# Shaping a minibinder against the methyltransferase RsmD

The target is bacterial 16S rRNA (guanine(966)-N(2))-methyltransferase RsmD: MRVIGGTARGHRLKAPRGMRTRPMADKIREALFSMLDSLGVRPRRVADLYAGSGAIGIEALSRGAEWVDFVERSPAACAVIRENLEHTGFRDRAAVHCTTVTSFLARRGAVDVPYDFIIMDPPYADPQILTMMAAVARWPAASDGAVLVVGHSPRVALPETLDGLERLRDRCHGDSCVAIYRLQRGAASGASAMET

The starting binder has 89 residues: MIKIREDEGQLFLFEKFKLDGKEYMLYGISDPEDDVFFFAIYDIEKKKIVASMWYTPESVRFDNLEGNEKHKQILKDVLEKFKKYHKKQ

Modelled complex:
């Protein structure tokens, strides 16, 4: 796999060995960023959840993203992400968090510069995908108007809407699909409470 | 009625339930090694989360979007069940 566009175009990326996850193929990554261009979406502060090799987050960096936080639970995969960041020259614009996505979301509350772009390509199917989409929709570190990219199998039907997430696009290539959602946090009825 | 599943070292909950004649989904996920949990009540008709909770040992974040005290109590009860499940492990 390789960087498709931007300043690191053509650089080869290592993939973690023995990963059970379905890596997003070069073709579906190319389609993703083409759709983002068409939608006028420019990722700037990125969270790459279930990062794997980091290919999507690194593509965003190559195309001008200011910062990417990579989240990956496997120490071996984290080492691969760090190698790929070093090889592409992006280590100064990224951090690698070797932890579960659940723990990362739970412990990262409101931040000075919230994420405007969130990538989620989890290793599991519906209904666990829906639970994590719900967690992102309620995540204080996500900006209003943030874009959520969900990697999924064509056998998994993702909803058109989920709690302020609205699906803008869904494209498949082979066994890899990507859906693009926009998070809209309109005025909700009822009160929010934070207990400490 | 609450069935906790384990998959890839994480605990999951995905159960339909009824409350006051309406149908809901109860979503849950936890990382038992870090003692963190996320739970949500999803209104199937509205296609909206109506209550959610993030738990860590250091803090609890609770959103009760419709102000329904029954939703809040359900999430608190589910949290206690997950904590008991962890202790049995």
């Amino acid at each position: 796999m390789r960087v498709i566009g931007g300043t690191a175009r053509g650089h080869r990326l290592k993939a973690p060995r023995g990963m059970r996850t379905r890596p997003m193929a070069d073709k579906i990554r190319e389609a993703l960023f083409s759709m983002l261009d068409s939608l006028g979406v420019r990722p700037r502060r990125v969270a790459d959840l279930y990062a794997g090799s980091g290919a999507i987050g690194i593509e965003a960096l190559s195309r001008g993203a200011e910062w990417v936080d990579f989240v990956e639970r496997s120490p071996a995969a984290c080492a691969v992400i760090r190698e790929n960041l070093e090889h592409t020259g992006f280590r100064d614009r990224a951090a690698v968090h070797c932890t579960t996505v659940t723990s990362f979301l739970a412990r990262r509350g409101a931040v000075d510069v919230p994420y405007d772009f969130i990538i989620m390509d989890p290793p599991y199917a519906d209904p666990q995908i829906l639970t994590m989409m719900a967690a992102v929709a309620r995540w204080p570190a996500a900006s209003d108007g943030a874009v959520l990219v969900v990697g999924h199998s064509p056998r998994v039907a993702l909803p058109e809407t989920l709690d302020g997430l609205e699906r803008l696009r869904d494209r498949c290539h082979g066994d890899s699909c990507v859906a693009i959602y926009r998070l809209q946090r309109g005025a909700a009825s009822g009160a929010s409470a934070m207990e400490t | 009625m609450i069935k906790i599943r384990e998959d890839e070292g994480q605990l999951f909950l995905f159960e339909k339930f009824k409350l006051d004649g309406k149908e809901y989904m109860l979503y849950g996920i936890s990382d038992p090694e870090d003692d963190v949990f996320f739970f949500a009540i999803y209104d199937i008709e509205k296609k909206k989360i109506v209550a959610s909770m993030w738990y860590t040992p250091e803090s609890v974040r609770f959103d009760n979007l419709e102000g329904n005290e029954k939703h809040k109590q359900i999430l608190k009860d589910v949290l206690e069940k997950f904590k008991k499940y962890h202790k049995k492990q």

The binder's sheet lies across two helical stretches of the target, Val101 to Arg107 and Pro127 to Arg138, with target loops around the rim. All structures and outcomes here come from computation, with nothing measured. Each step edits the current lead, the best binder so far.

## The sheet and its rim

Q: What comes of changing glutamine 10 to glutamate and aspartate 63 to glutamate?

A: The calculation favors the pair, which becomes the current lead. Binder Glu10 keeps a hydrogen bond to target Thr102 and adds others to that residue's backbone and to target Tyr50. Binder position 63 trades a hydrogen bond with target Ser192 for a salt bridge with target Arg138. Either gain could be responsible.

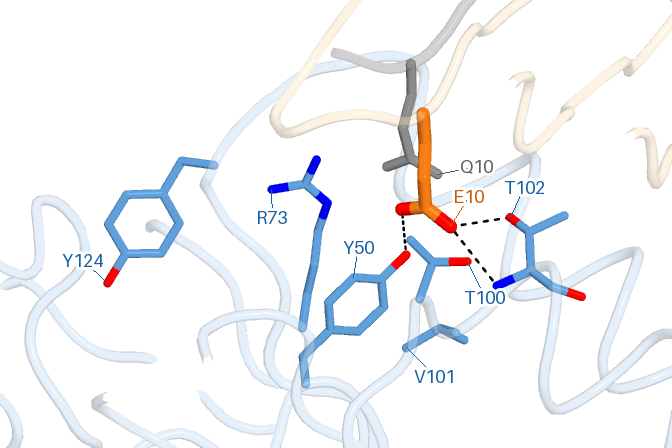
Glutamine 10 (gray) to glutamate (orange), with target residues including Tyr50 and Thr102 in blue. Only one of the repeated predictions is pictured each time, with dashes for its possible hydrogen bonds; only those that persist from model to model count as bonds in the text.

Q: How about glycine 28 to tyrosine with valine 36 to glutamine?

A: This step is strongly disfavored, and no reliable pose emerges. Binder Val36 had nestled against target Thr102, Ser103 and Ala106, where a longer polar chain may fit poorly. Tyrosine could also crowd the binder's fold.

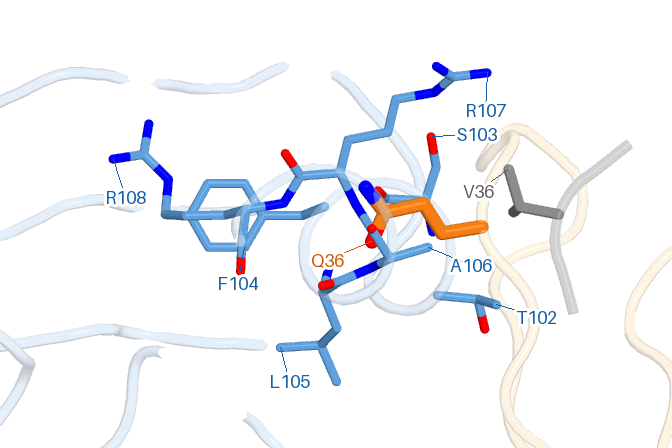
Valine 36 to glutamine, overlaid on the earlier pose near target Thr102, Ser103 and Ala106.

Q: What about arginine 61 to lysine and leucine 65 to phenylalanine?

A: The calculation disfavors them. Binder Phe65 rests against target Arg138, but Lys61 loses arginine's contact with target Pro140, which may outweigh that gain.

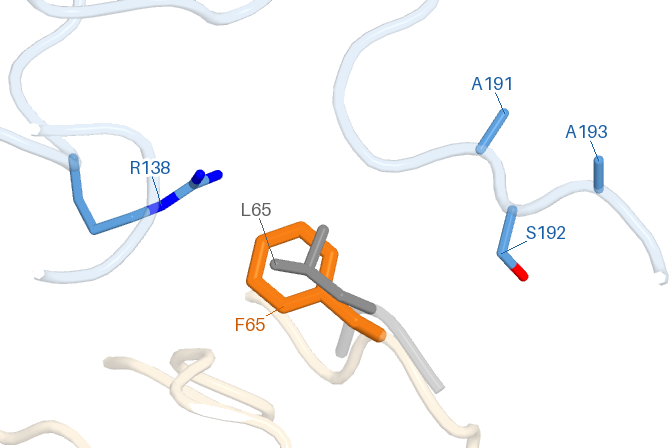
Leucine 65 to phenylalanine, near target Arg138 and Ala191.

Q: How do glycine 9 to glutamine and asparagine 64 to serine fare?

A: They come out about level, so the current lead stays. Binder Gln9 gains a hydrogen bond to target Arg73, perhaps offset by contacts lost at binder Glu10 and Phe12. Position 64 remains peripheral.

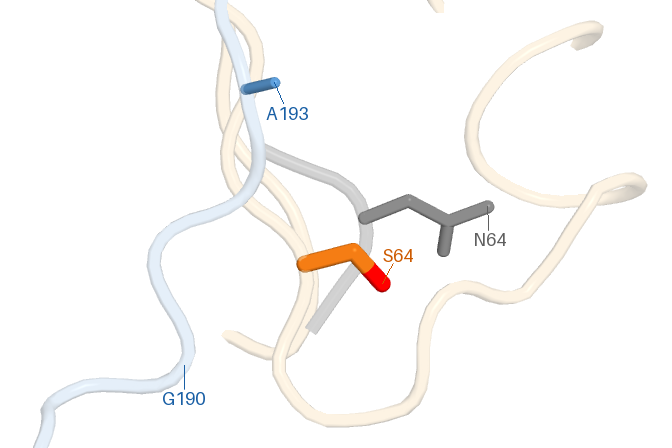
Asparagine 64 to serine, near target Gly190 and Ala193.

Q: And asparagine 64 to histidine with glutamate 66 to glutamine?

A: The calculation is largely indifferent, and neither is kept. Binder His64 only grazes the target, and position 66 makes no lasting contact either way.

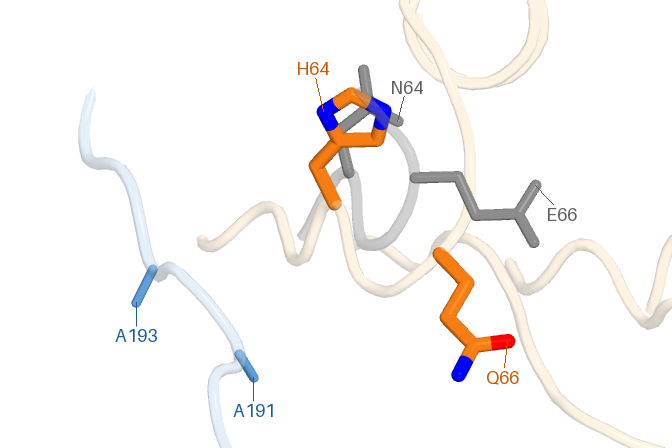
Asparagine 64 to histidine and glutamate 66 to glutamine, with target Ala191 and Ala193.

## The strands facing the helices

Q: What follows from phenylalanine 12 to glutamate and tyrosine 42 to alanine?

A: The variant is heavily disfavored. Binder position 12 still meets target Gln128 but loses target Thr131, while Ala42 no longer reaches target Leu162. Stripping out two rings probably costs too much packing.

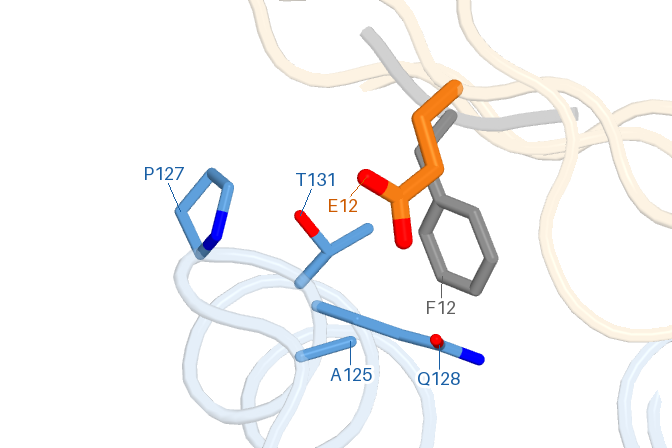
Phenylalanine 12 to glutamate, near target Gln128 and Thr131.

Q: What happens with valine 36 to histidine and valine 60 to asparagine?

A: The calculation strongly disfavors this binder and cannot place it reliably. Binder Val60 only skimmed the target's tail, so suspicion falls on the bulkier His36, facing target Thr102, Ser103 and Ala106.

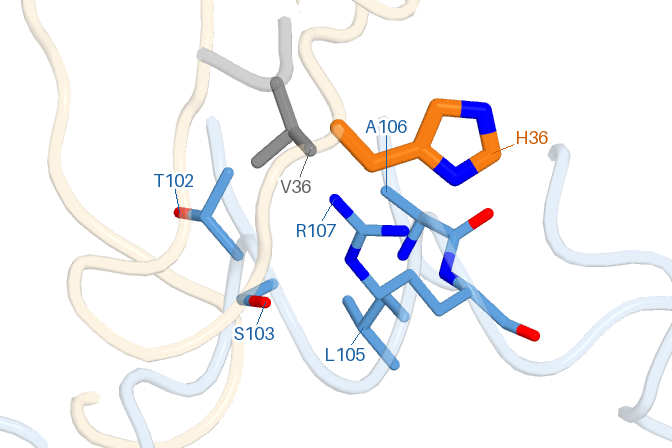
Valine 36 to histidine, overlaid on the earlier pose near target Thr102, Ser103 and Ala106.

Q: How about phenylalanine 14 to lysine with phenylalanine 38 to alanine?

A: The pair is sharply disfavored, leaving the pose uncertain. Binder Phe14 had covered target Pro127 and Leu130, and binder Phe38 target Ala134, Ala135 and Arg138. Uncovering the small alanines is one plausible cause, and the added charge another.

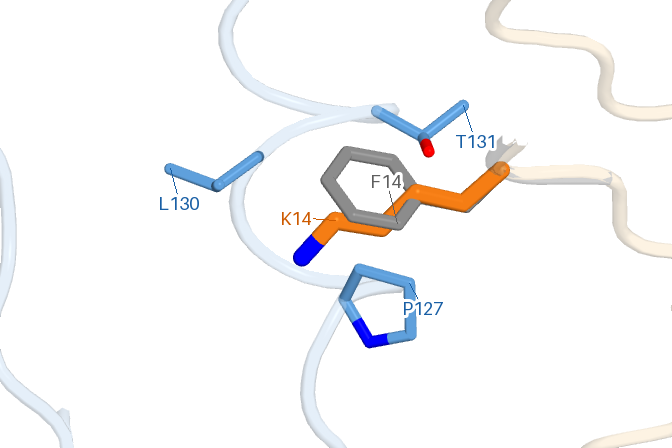
Phenylalanine 14 to lysine, overlaid on the earlier pose near target Pro127, Leu130 and Thr131.

Q: What do glutamate 10 to methionine and valine 60 to glutamate bring?

A: They are disfavored by the calculation. Binder Met10 leans on target Tyr124 but gives up the hydrogen bonds to target Tyr50 and Thr102, suggesting that this spot prefers a strong acceptor. Binder Glu60 finds no steady partner.

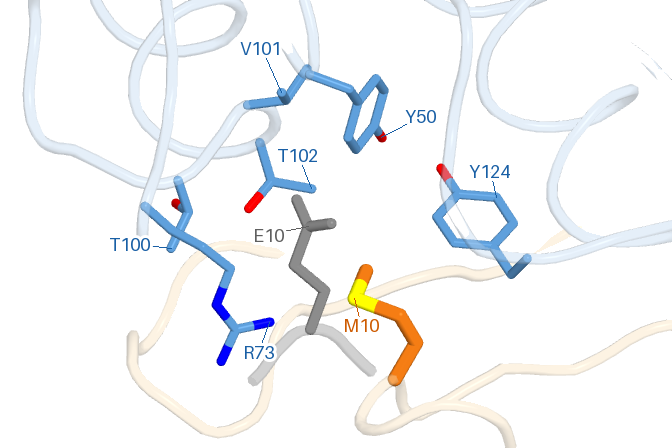
Glutamate 10 to methionine, near target Tyr50, Thr102 and Tyr124.

Q: And isoleucine 29 to valine with asparagine 64 to leucine?

A: This step is favored, and both edits carry forward. Binder Val29 touches target Thr102, Thr131 and Met132 just as isoleucine did, while binder Leu64 has no lasting contact. Binder Phe12 now reaches target Met132, so the smaller valine may let its neighbours settle, though neither edit is tested alone.

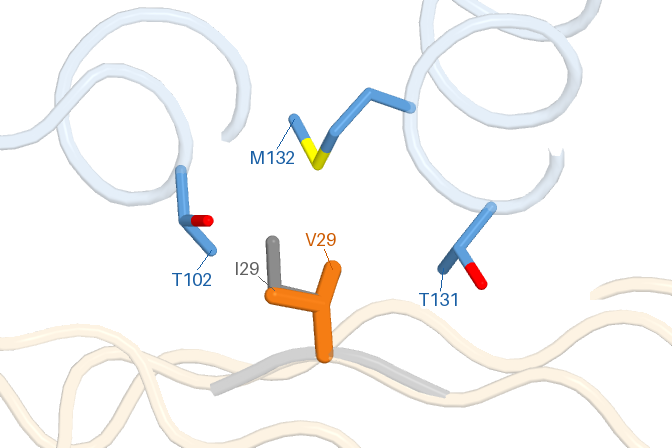
Isoleucine 29 to valine, near target Thr102, Thr131 and Met132.

Q: What comes of valine 29 to isoleucine with isoleucine 49 to glutamate?

A: The result is strongly disfavored, with no dependable pose. Earlier leads accommodate Ile29, which points to Glu49. Binder Ile49 had lain against target Ala134, Arg138 and Asp163, and a carboxylate there could repel the aspartate.

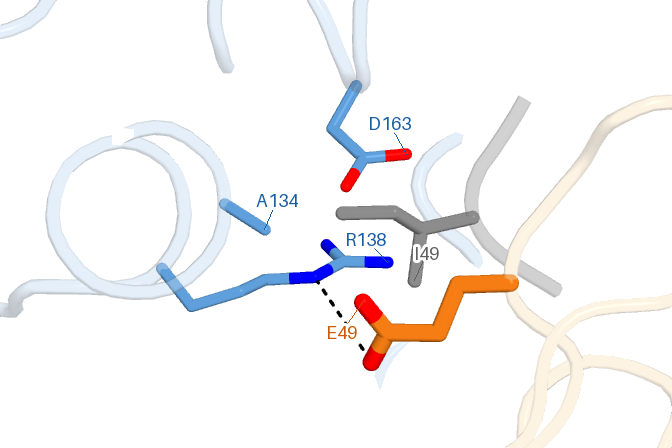
Isoleucine 49 to glutamate, with target Ala134, Arg138 and Asp163.

Q: How do aspartate 7 to threonine and valine 29 to proline fare?

A: The calculation disfavors them by a wide margin, and the binder shifts. Its position 7 loses a salt bridge to target Arg20, and its Pro29 merely brushes target Gln128 and Thr131. Lacking a backbone amide hydrogen, proline may distort the strand.

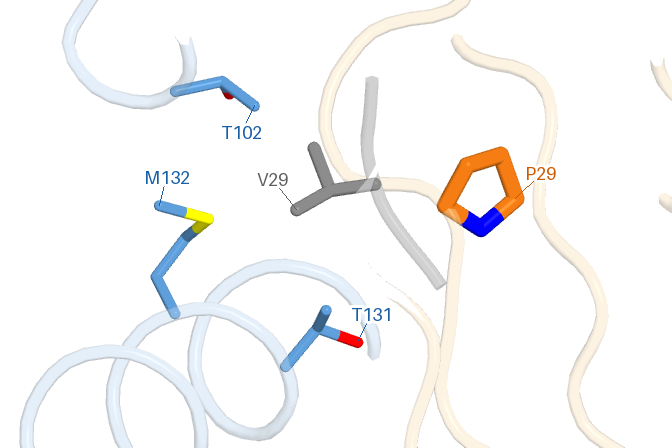
Valine 29 to proline, with target Thr102, Thr131 and Met132.

Q: What about valine 29 to alanine and valine 60 to alanine?

A: The outcome is roughly unchanged, and the current lead stands. Binder Ala29 hardly reaches target Thr102, Thr131 and Met132, and position 60 stays marginal. The contacts do not explain why the lost packing costs so little.

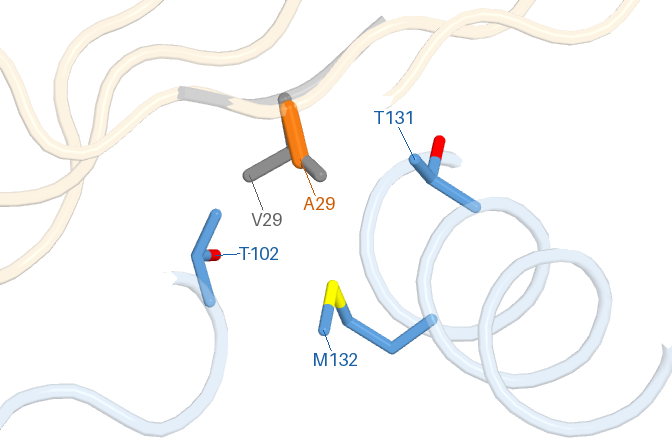
Valine 29 to alanine, near target Thr102, Thr131 and Met132.

## The target's arginines and the surrounding surface

Q: What happens with glutamate 63 to serine and leucine 64 to phenylalanine?

A: This pair is disfavored. Binder Ser63 offers target Arg138 a hydrogen bond in place of the salt bridge, probably a poorer match for its charge. Binder Phe64 makes only glancing contact.

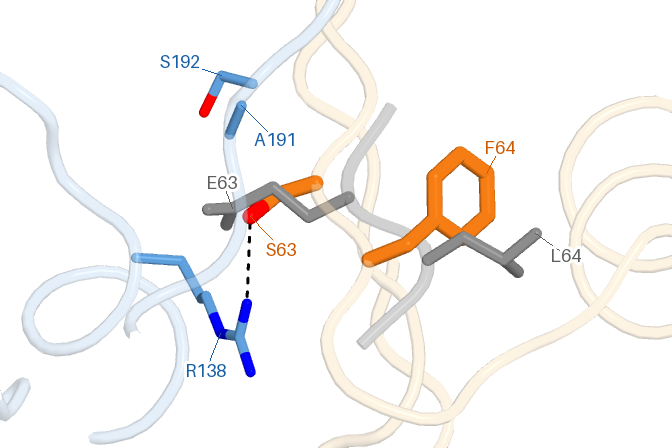
Glutamate 63 to serine and leucine 64 to phenylalanine, near target Arg138 and Ala191.

Q: And aspartate 34 to glutamate with phenylalanine 62 to glutamate?

A: The calculation has no clear preference, so neither is adopted. Binder Glu34 exchanges contacts with target Ser103 for a salt bridge to target Arg107, apparently an even trade. Binder position 62 had little contact to lose.

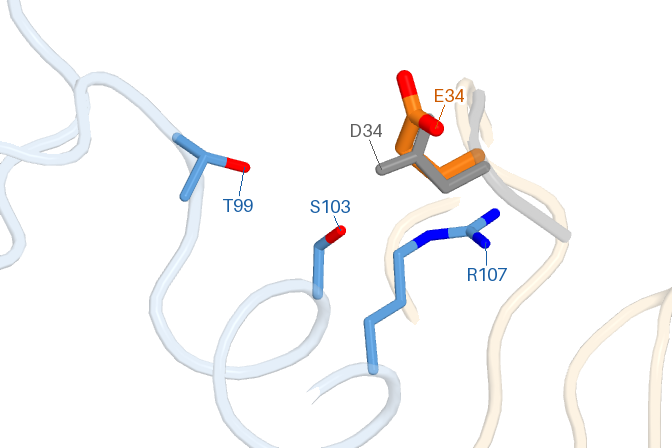
Aspartate 34 to glutamate, near target Ser103 and Arg107.

Q: What follows from glutamate 10 to isoleucine and phenylalanine 38 to glutamate?

A: The step is heavily disfavored and yields no trustworthy pose. The side chain of binder Ile10 cannot hydrogen-bond to target Tyr50 or Thr102, and binder Glu38 would put charge over target Ala134 and Ala135. Both could hurt.

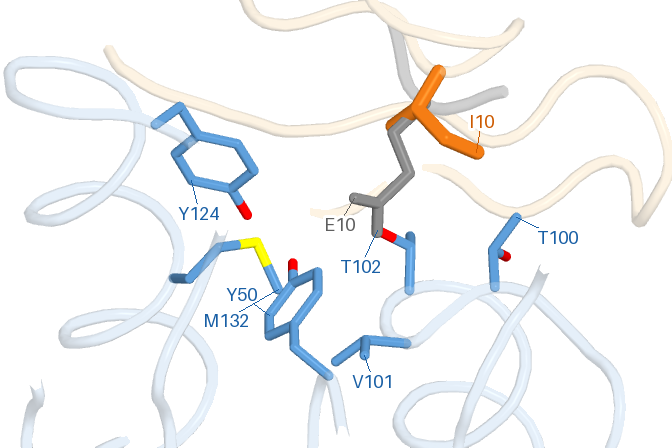
Glutamate 10 to isoleucine, overlaid on the earlier pose near target Tyr50 and Thr102.

Q: How about leucine 13 to alanine with phenylalanine 14 to serine?

A: The calculation favors this variant, making it the current lead. Binder Ser14 still meets target Pro127, though no longer target Gln128, and binder Ala13 just grazes target Thr131. The ring at 14 appears dispensable, but the contacts leave the gain unexplained.

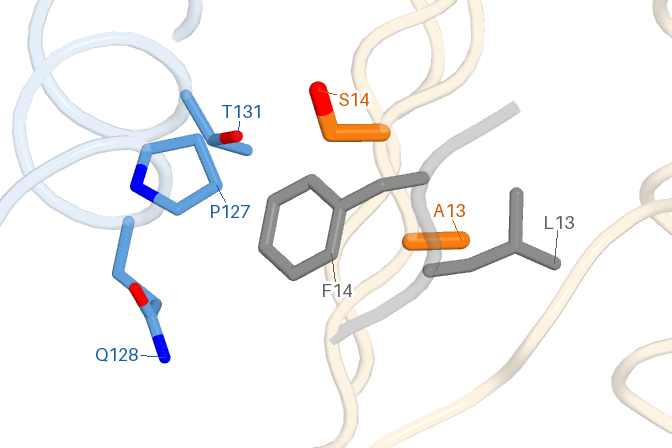
Phenylalanine 14 to serine and leucine 13 to alanine, near target Pro127, Gln128 and Thr131.

## The whole interface

The best design carries Glu10, Ala13, Ser14, Val29, Glu63 and Leu64. The calculation strongly favors it over the start and models its interface with confidence.

Its sequence is: MIKIREDEGELFASEKFKLDGKEYMLYGVSDPEDDVFFFAIYDIEKKKIVASMWYTPESVRFELLEGNEKHKQILKDVLEKFKKYHKKQ

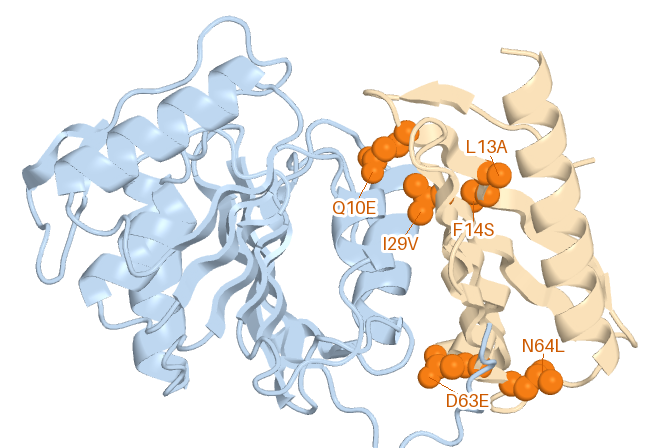
The final complex, with the target pale blue, the binder pale orange and side chains that differ from the start as orange spheres.

Because the edits come in pairs, the preferences of single positions are inferences. The predictions favor a nonpolar binder face, with Phe12 over target Gln128 to Met132, Phe38 over target Ala134 and Ala135, compact Val36 against target Thr102 to Ala106, and Ile49 beside target Ala134. Binder Trp54 also sits here but is never varied. Binder position 29 accepts valine, alanine or isoleucine, and position 14 can be small.

Around that face, the predictions favor two binder glutamates: Glu10, accepting hydrogen bonds from target Tyr50 and Thr102, and Glu63, paired with target Arg138. They argue against larger polar residues at binder position 36, negative charge at 12, 38 or 49, alanine at 38, proline at 29, and nonpolar side chains at 10.